Student: What surface of the target does this binder cover?

Tutor: Exposed strands and neighbouring loops on a Secretion system C-terminal sorting domain-containing protein from Prolixibacteraceae. Every structure and outcome here is computed, not measured.

Student: The target sequence is: MHEKGISLNWSGTVTGINPEITRSNAIVVYPNPGNGIFTVLGANIISLKVTNLSGKVICTSQTPVFDLSNQPIGIYFVSVKTDRTTVVRKIILN

The starting 87-residue minibinder is: SNLDKENESGLRAMRAQQKALLKKAKTEKGARKVLKAASRFYKFLRRKVKLSKKNRKRFNRYKREFRRRVKEIAGVDLDDEDEDDDD

Structure prediction before any mutation:
């Protein structure tokens, strides 16, 4: 994995060409913003962990879906564990 | 192939979303909301994932099965025709 050195203040053409890097960047949370159920698109998702701004774990899921409809409006972070890496996505509940 | 794996991941997300939505489909109002939410996700999925001919048939079957299941749970006759995604 060489994601750290790619695209740092970079405007060239190197970004996203490596299939492994592209696969890491292909994780999308839909809808964002959302008001209830969030769905994660991406290959080989093992688990999800959702935290609030304070770092409190709100929920976990073994499927690519979670529901925040009973949570306060605001910003949440979704930690997506795959078979290769863990990526974090910011989502907005409104 | 990579296309098959991407298709499988997309269909898997579709089924997981459907399962979560069914929990909210106990009333007619809930059923209407879940069918709209599913339809929006189906359009998003089709934009993000290029489905093979075989997997498009699976996708369409999953859509029909979900609509039937929502009608059963809510006990209603729902008039929701979204034909843009059907063959």
């Amino acid at each position: 994995m060489h994601e750290k050195g790619i695209s740092l203040n970079w405007s060239g053409t190197v970004t996203g060409i490596n299939p492994e890097i592209t696969r890491s960047n292909a994780i999308v949370v839909y809808p964002n913003p959302g008001n209830g159920i969030f769905t994660v698109l991406g290959a080989n998702i093992i688990s999800l962990k959702v935290t609030n701004l304070s770092g409190k774990v709100i929920c976990t899921s073994q499927t690519p879906v979670f529901d925040l409809s009973n949570q306060p409006i605001g910003i949440y972070f979704v930690s997506v564990k795959t078979d290769r890496t863990t990526v974090v996505r910011k989502i907005i509940l409104n | 192939s990579n296309l098959d794996k991407e298709n499988e991941s997309g269909l898997r997300a579709m089924r997981a979303q459907q399962k979560a939505l069914l929990k909210k489909a106990k009333t007619e109002k809930g059923a209407r909301k879940v069918l709209k939410a599913a339809s929006r996700f189906y359009k998003f999925l089709r934009r993000k994932v290029k489905l093979s001919k075989k997997n498009r048939k699976r996708f369409n079957r999953y859509k029909r099965e979900f609509r039937r299941r929502v009608k059963e749970i809510a006990g209603v006759d729902l008039d929701d025709e979204d034909e843009d995604d059907d063959d």

How do they meet?

Tutor: On binder helix 1, A16 rests against target P64 and V65, while L21 and K24 touch target I37. K24 also forms a salt bridge with target D67. On helix 2, F41, F44, L45 and K48 surround target L41, and both phenylalanines reach target Y30.

Student: Say whether A16E, Q17M and F44R raise binding.

Tutor: They don't; predicted binding falls sharply, leaving no reliable pose. A16 and F44 both meet nonpolar target side chains, which probably make poor partners for the new charges.

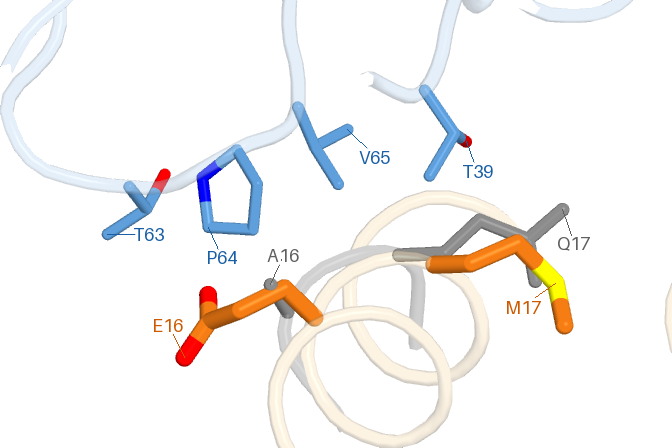
A16E and Q17M near target T39, P64 and V65, with old side chains gray, new ones orange and target residues blue. Dashes in these pictures mark polar contacts in a single prediction; the description keeps to bonds found in a majority of the models.

Student: Do S9D, L21S and F44Q make the binder stickier?

Tutor: No, far less sticky in the prediction, with no clear placement. Polar replacements probably forfeit L21's hydrophobic contact with target I37 and F44's with target Y30 and L41.

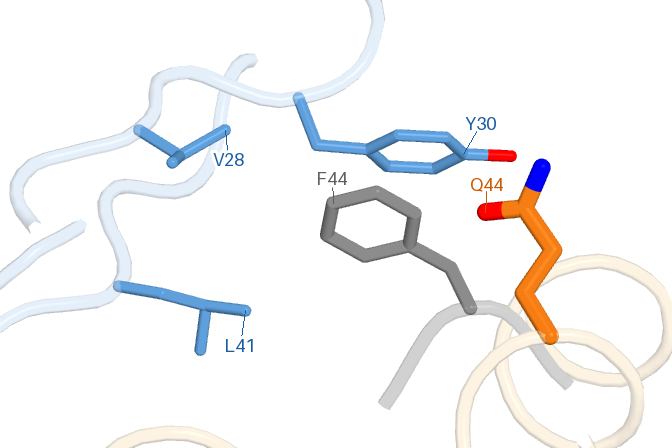
F44Q, overlaid on the earlier pose, near target V28, Y30 and L41.

Student: Is the variant with F41I and F44D better, worse or tied?

Tutor: Predicted much worse, its pose uncertain. Both rings facing target Y30 and L41 disappear, and burying aspartate there is likely costly.

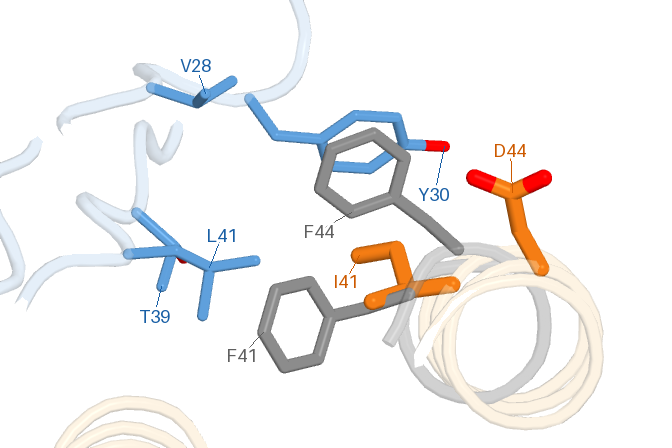
F41I and F44D, overlaid near target Y30, T39 and L41.

Student: Would A20I with K24E bind less well than the current lead?

Tutor: Yes, far less well, as modelled. I20 fits against target I37 and V65, which alanine only grazes, but E24 loses lysine's contacts with target I37 and D67. Repulsion between the two acids may contribute.

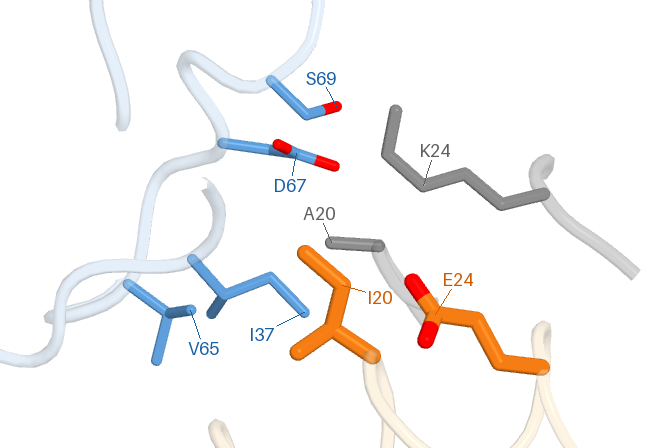
A20I and K24E near target I37, V65 and D67.

Student: Would Q17M with L21I bind more weakly or more strongly?

Tutor: Probably neither; the predictions are roughly equal, so the start remains the current lead. M17 still skims target T39 and V65, and I21 keeps leucine's contact with target I37. K24's salt bridge disappears, suggesting that it is not indispensable.

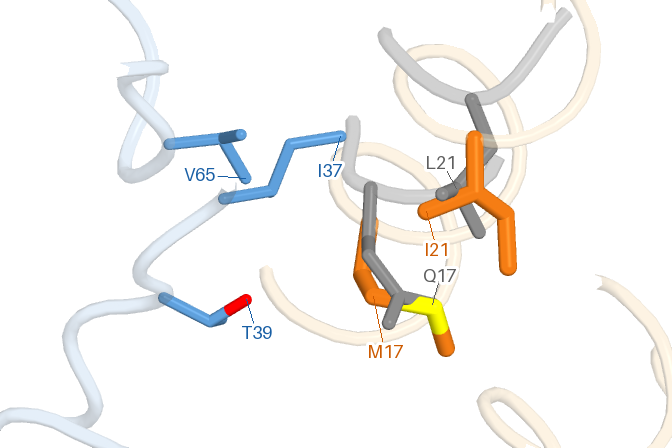
Q17M and L21I near target I37, T39 and V65.

Student: Say whether N2D, A20Y and L45F raise binding.

Tutor: They don't; predicted binding is about flat, and none is kept. Y20 lies against target I37, V65 and D67, F45 still meets target L41, and position 2 has no steady partner. Binder S9 gains target A43, and A13 replaces A16 against target P64. The contacts don't explain why the extra packing brings nothing.

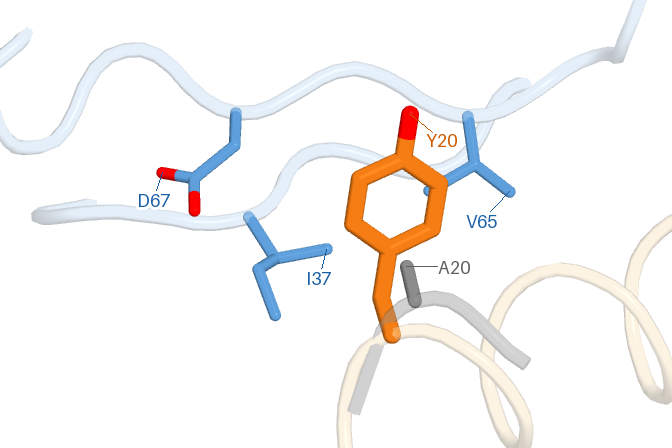
A20Y near target I37, V65 and D67.

Student: Do L21E, K24E and F41M make it stickier?

Tutor: No, it is predicted to be much less sticky, without a dependable pose. Two acids now occupy positions that face target I37, near acidic D67, which probably disfavors them. F41's ring goes too.

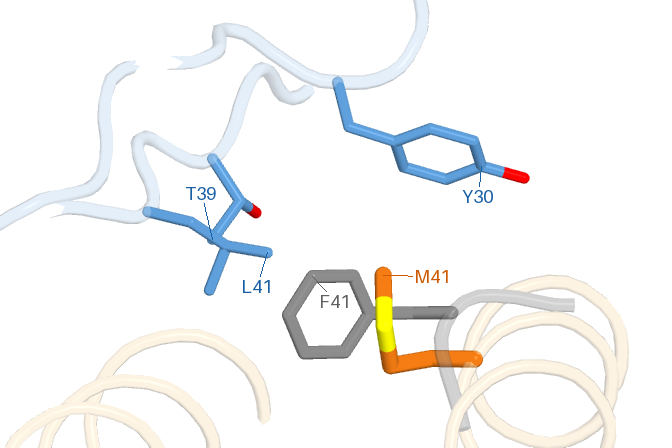
F41M, overlaid near target Y30, T39 and L41.

Student: Better, worse or a tie for N2W, L21K and F41V?

Tutor: Far worse by prediction, and the docking is unresolved. Lysine brings charge to the contact with target I37, and valine may be too short to span target Y30, T39 and L41 as F41 does.

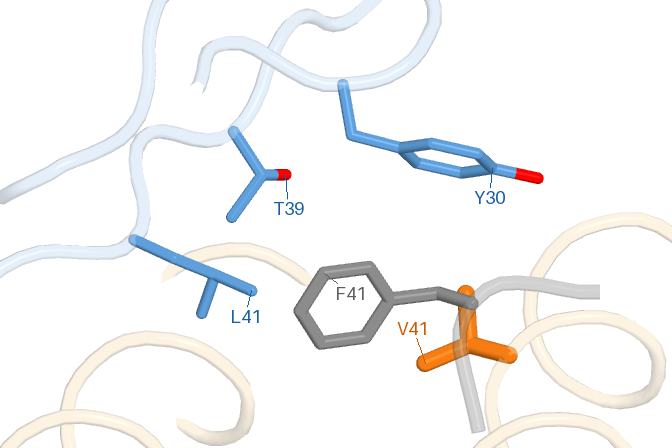
F41V, overlaid near target Y30, T39 and L41.

Student: Would A13R, A20E and F41Y bind less well than the current lead?

Tutor: Yes, computed binding is far poorer, with no trustworthy pose. A13 and A20 both lightly touch the surface around target V65, where long charged side chains may fit badly. The tyrosine's effect cannot be separated from theirs.

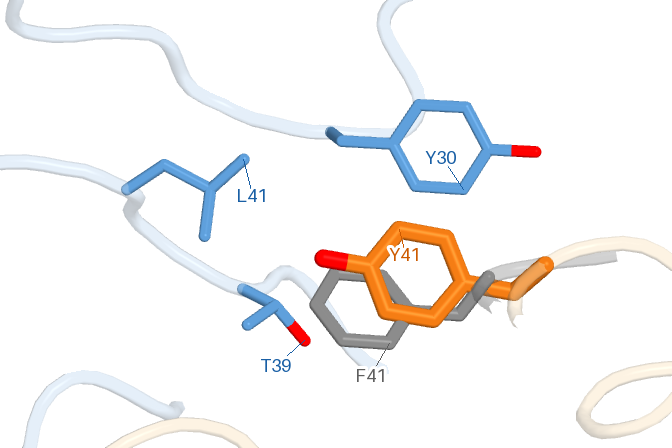
F41Y, overlaid near target Y30, T39 and L41.

Student: Weaker or stronger with A16Y, A20F and R40V?

Tutor: Much weaker, most likely; the prediction finds no settled arrangement. Position 20 has already accepted a ring, and R40 only brushes target Y30, so I suspect Y16 crowds target P64 and V65.

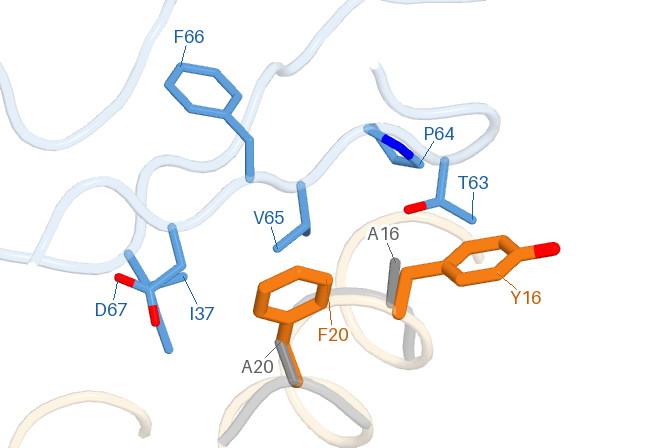
A16Y and A20F, overlaid near target I37, P64 and V65.

Student: Say whether F44I with L45A raises binding.

Tutor: It doesn't; modelled binding drops steeply, and the pose is unclear. Both side chains shrink, probably uncovering target L41 and loosening the contact with target Y30. Being hydrophobic seems not to be enough.

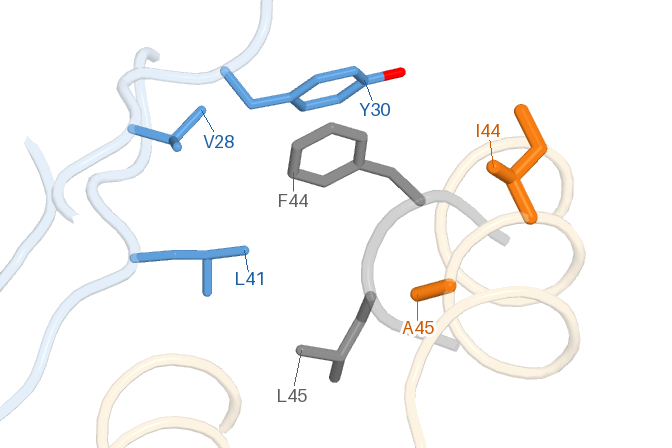
F44I and L45A, overlaid near target V28, Y30 and L41.

Student: Does A13K with R40G make it stickier?

Tutor: No, it is expected to be far less sticky, and it cannot be placed reliably. Lysine may not fit where A13 sits close to target T39, L41 and P64, while glycine could destabilize helix 2.

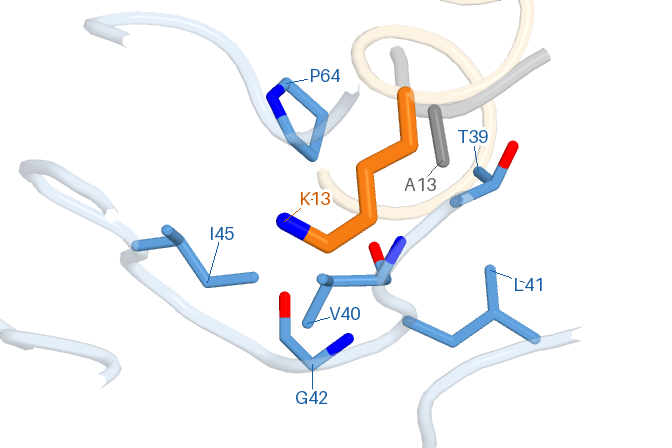
A13K, overlaid near target T39, L41 and P64.

Student: How would you tag A16I, R40N and F44S: better, worse or tie?

Tutor: Worse, by a wide predicted margin, with no convincing pose. Serine likely cannot replace F44's ring against target Y30 and L41, and branched isoleucine may crowd target P64 and V65.

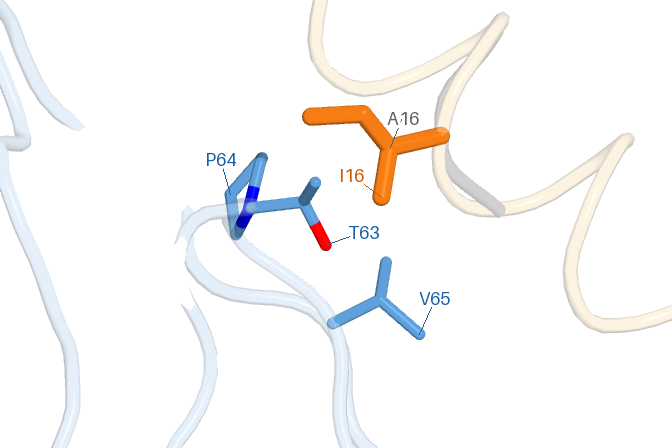
A16I, overlaid near target T63, P64 and V65.

Student: Would L45W with K50R bind less well than the current lead?

Tutor: No, it is predicted to bind better, and it becomes the current lead. W45 meets target L41 as leucine does, perhaps covering more of it, while loop position 50 has no steady contact before or after. Binder S9 gains target G42, and K48 leaves target L41. Neither substitution can take sole credit.

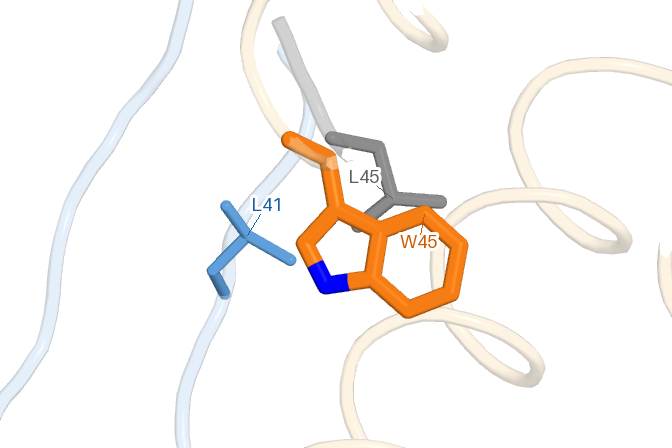
L45W near target L41, with the old binder overlaid on the new pose.

Student: Weaker or stronger with R12W, F41Y and W45L?

Tutor: Stronger, the prediction says, and this becomes the current lead, retaining R50. On helix 1, R12 hydrogen-bonds to the backbone of target I45 and Q62 and touches P64; W12 instead lies against target I45, T63 and P64. A broad ring plausibly suits that largely nonpolar loop patch.

Y41 keeps only target T39 of phenylalanine's partners, and the restored L45 still meets target L41, where binder K48 rejoins it. Binder S9 trades packing for a hydrogen bond to the backbone of target G42, and A13 settles against target P64. The gain belongs to the combination, but it shows that Y41 can be accommodated and W45 is not required.

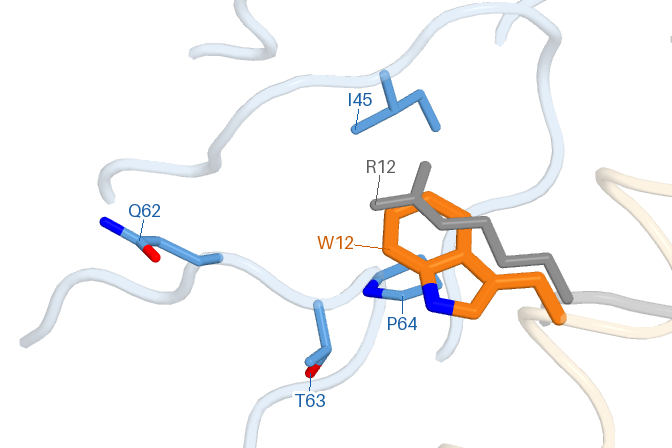
R12W near target I45, Q62, T63 and P64.

Student: Say whether A16V with Y41E raises binding.

Tutor: It doesn't; it greatly lowers predicted binding and leaves the pose in doubt. Valine adds bulk against target P64 and V65 and favors helices less than alanine, while glutamate replaces the ring on target T39. Either could be responsible.

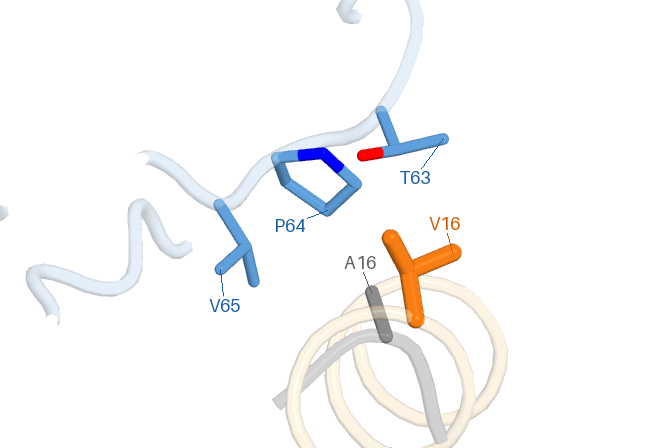
A16V, overlaid near target T63, P64 and V65.

Student: Do A13R, A16P and R40Y make it stickier?

Tutor: No, far less sticky as computed, with no secure placement. Both alanines against target P64 are replaced: arginine probably overfills the space, and proline may distort helix 1.

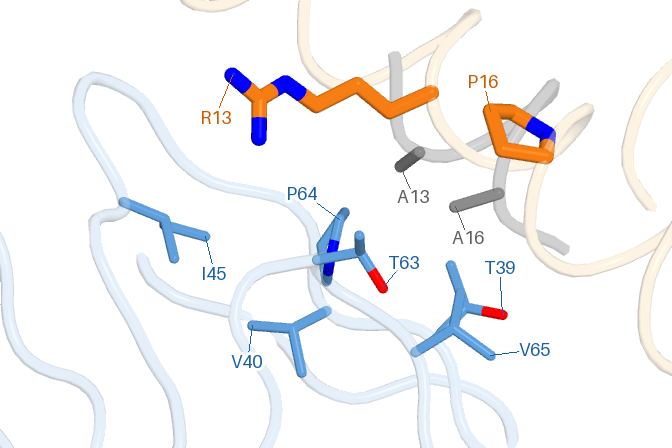
A13R and A16P, overlaid near target T39, P64 and V65.

Student: Which design comes out best overall?

Tutor: The one carrying R12W, F41Y and K50R, with leucine back at 45. It is predicted to bind far better than the start, with a confidently modelled interface. Its sequence is: SNLDKENESGLWAMRAQQKALLKKAKTEKGARKVLKAASRYYKFLRRKVRLSKKNRKRFNRYKREFRRRVKEIAGVDLDDEDEDDDD

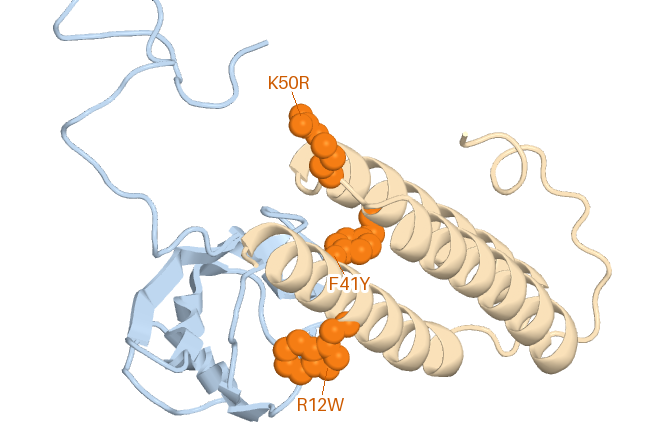
The final complex, with the target pale blue, the binder pale orange and side chains that differ from the start as orange spheres.

Student: So what does this target want from a binder?

Tutor: The predictions favor nonpolar coverage from both helices, supported by a few polar contacts. Because the substitutions come in groups, each position's preference is an inference.

On helix 1, they favor tryptophan at 12 against target I45, T63 and P64, then small alanines at 13 and 16, close to target P64 and V65. Position 20 has room for a ring, though without evident gain. Leucine or isoleucine at 21 covers target I37. Binder S9 hydrogen-bonds to target G42, while K24 pairs with target D67 and hydrogen-bonds to target S69.

On helix 2, they favor an aromatic ring at 41 over target T39 and phenylalanine at 44 across target V28, Y30 and L41. Binder L45, K48 and the loop residue V49 complete the enclosure of target L41.

Avoid replacing the alanines at 13 and 16, putting acids at 20 or 24, making 21 polar, or removing the rings at 41 and 44. Every variant that includes such a change is predicted to bind far worse.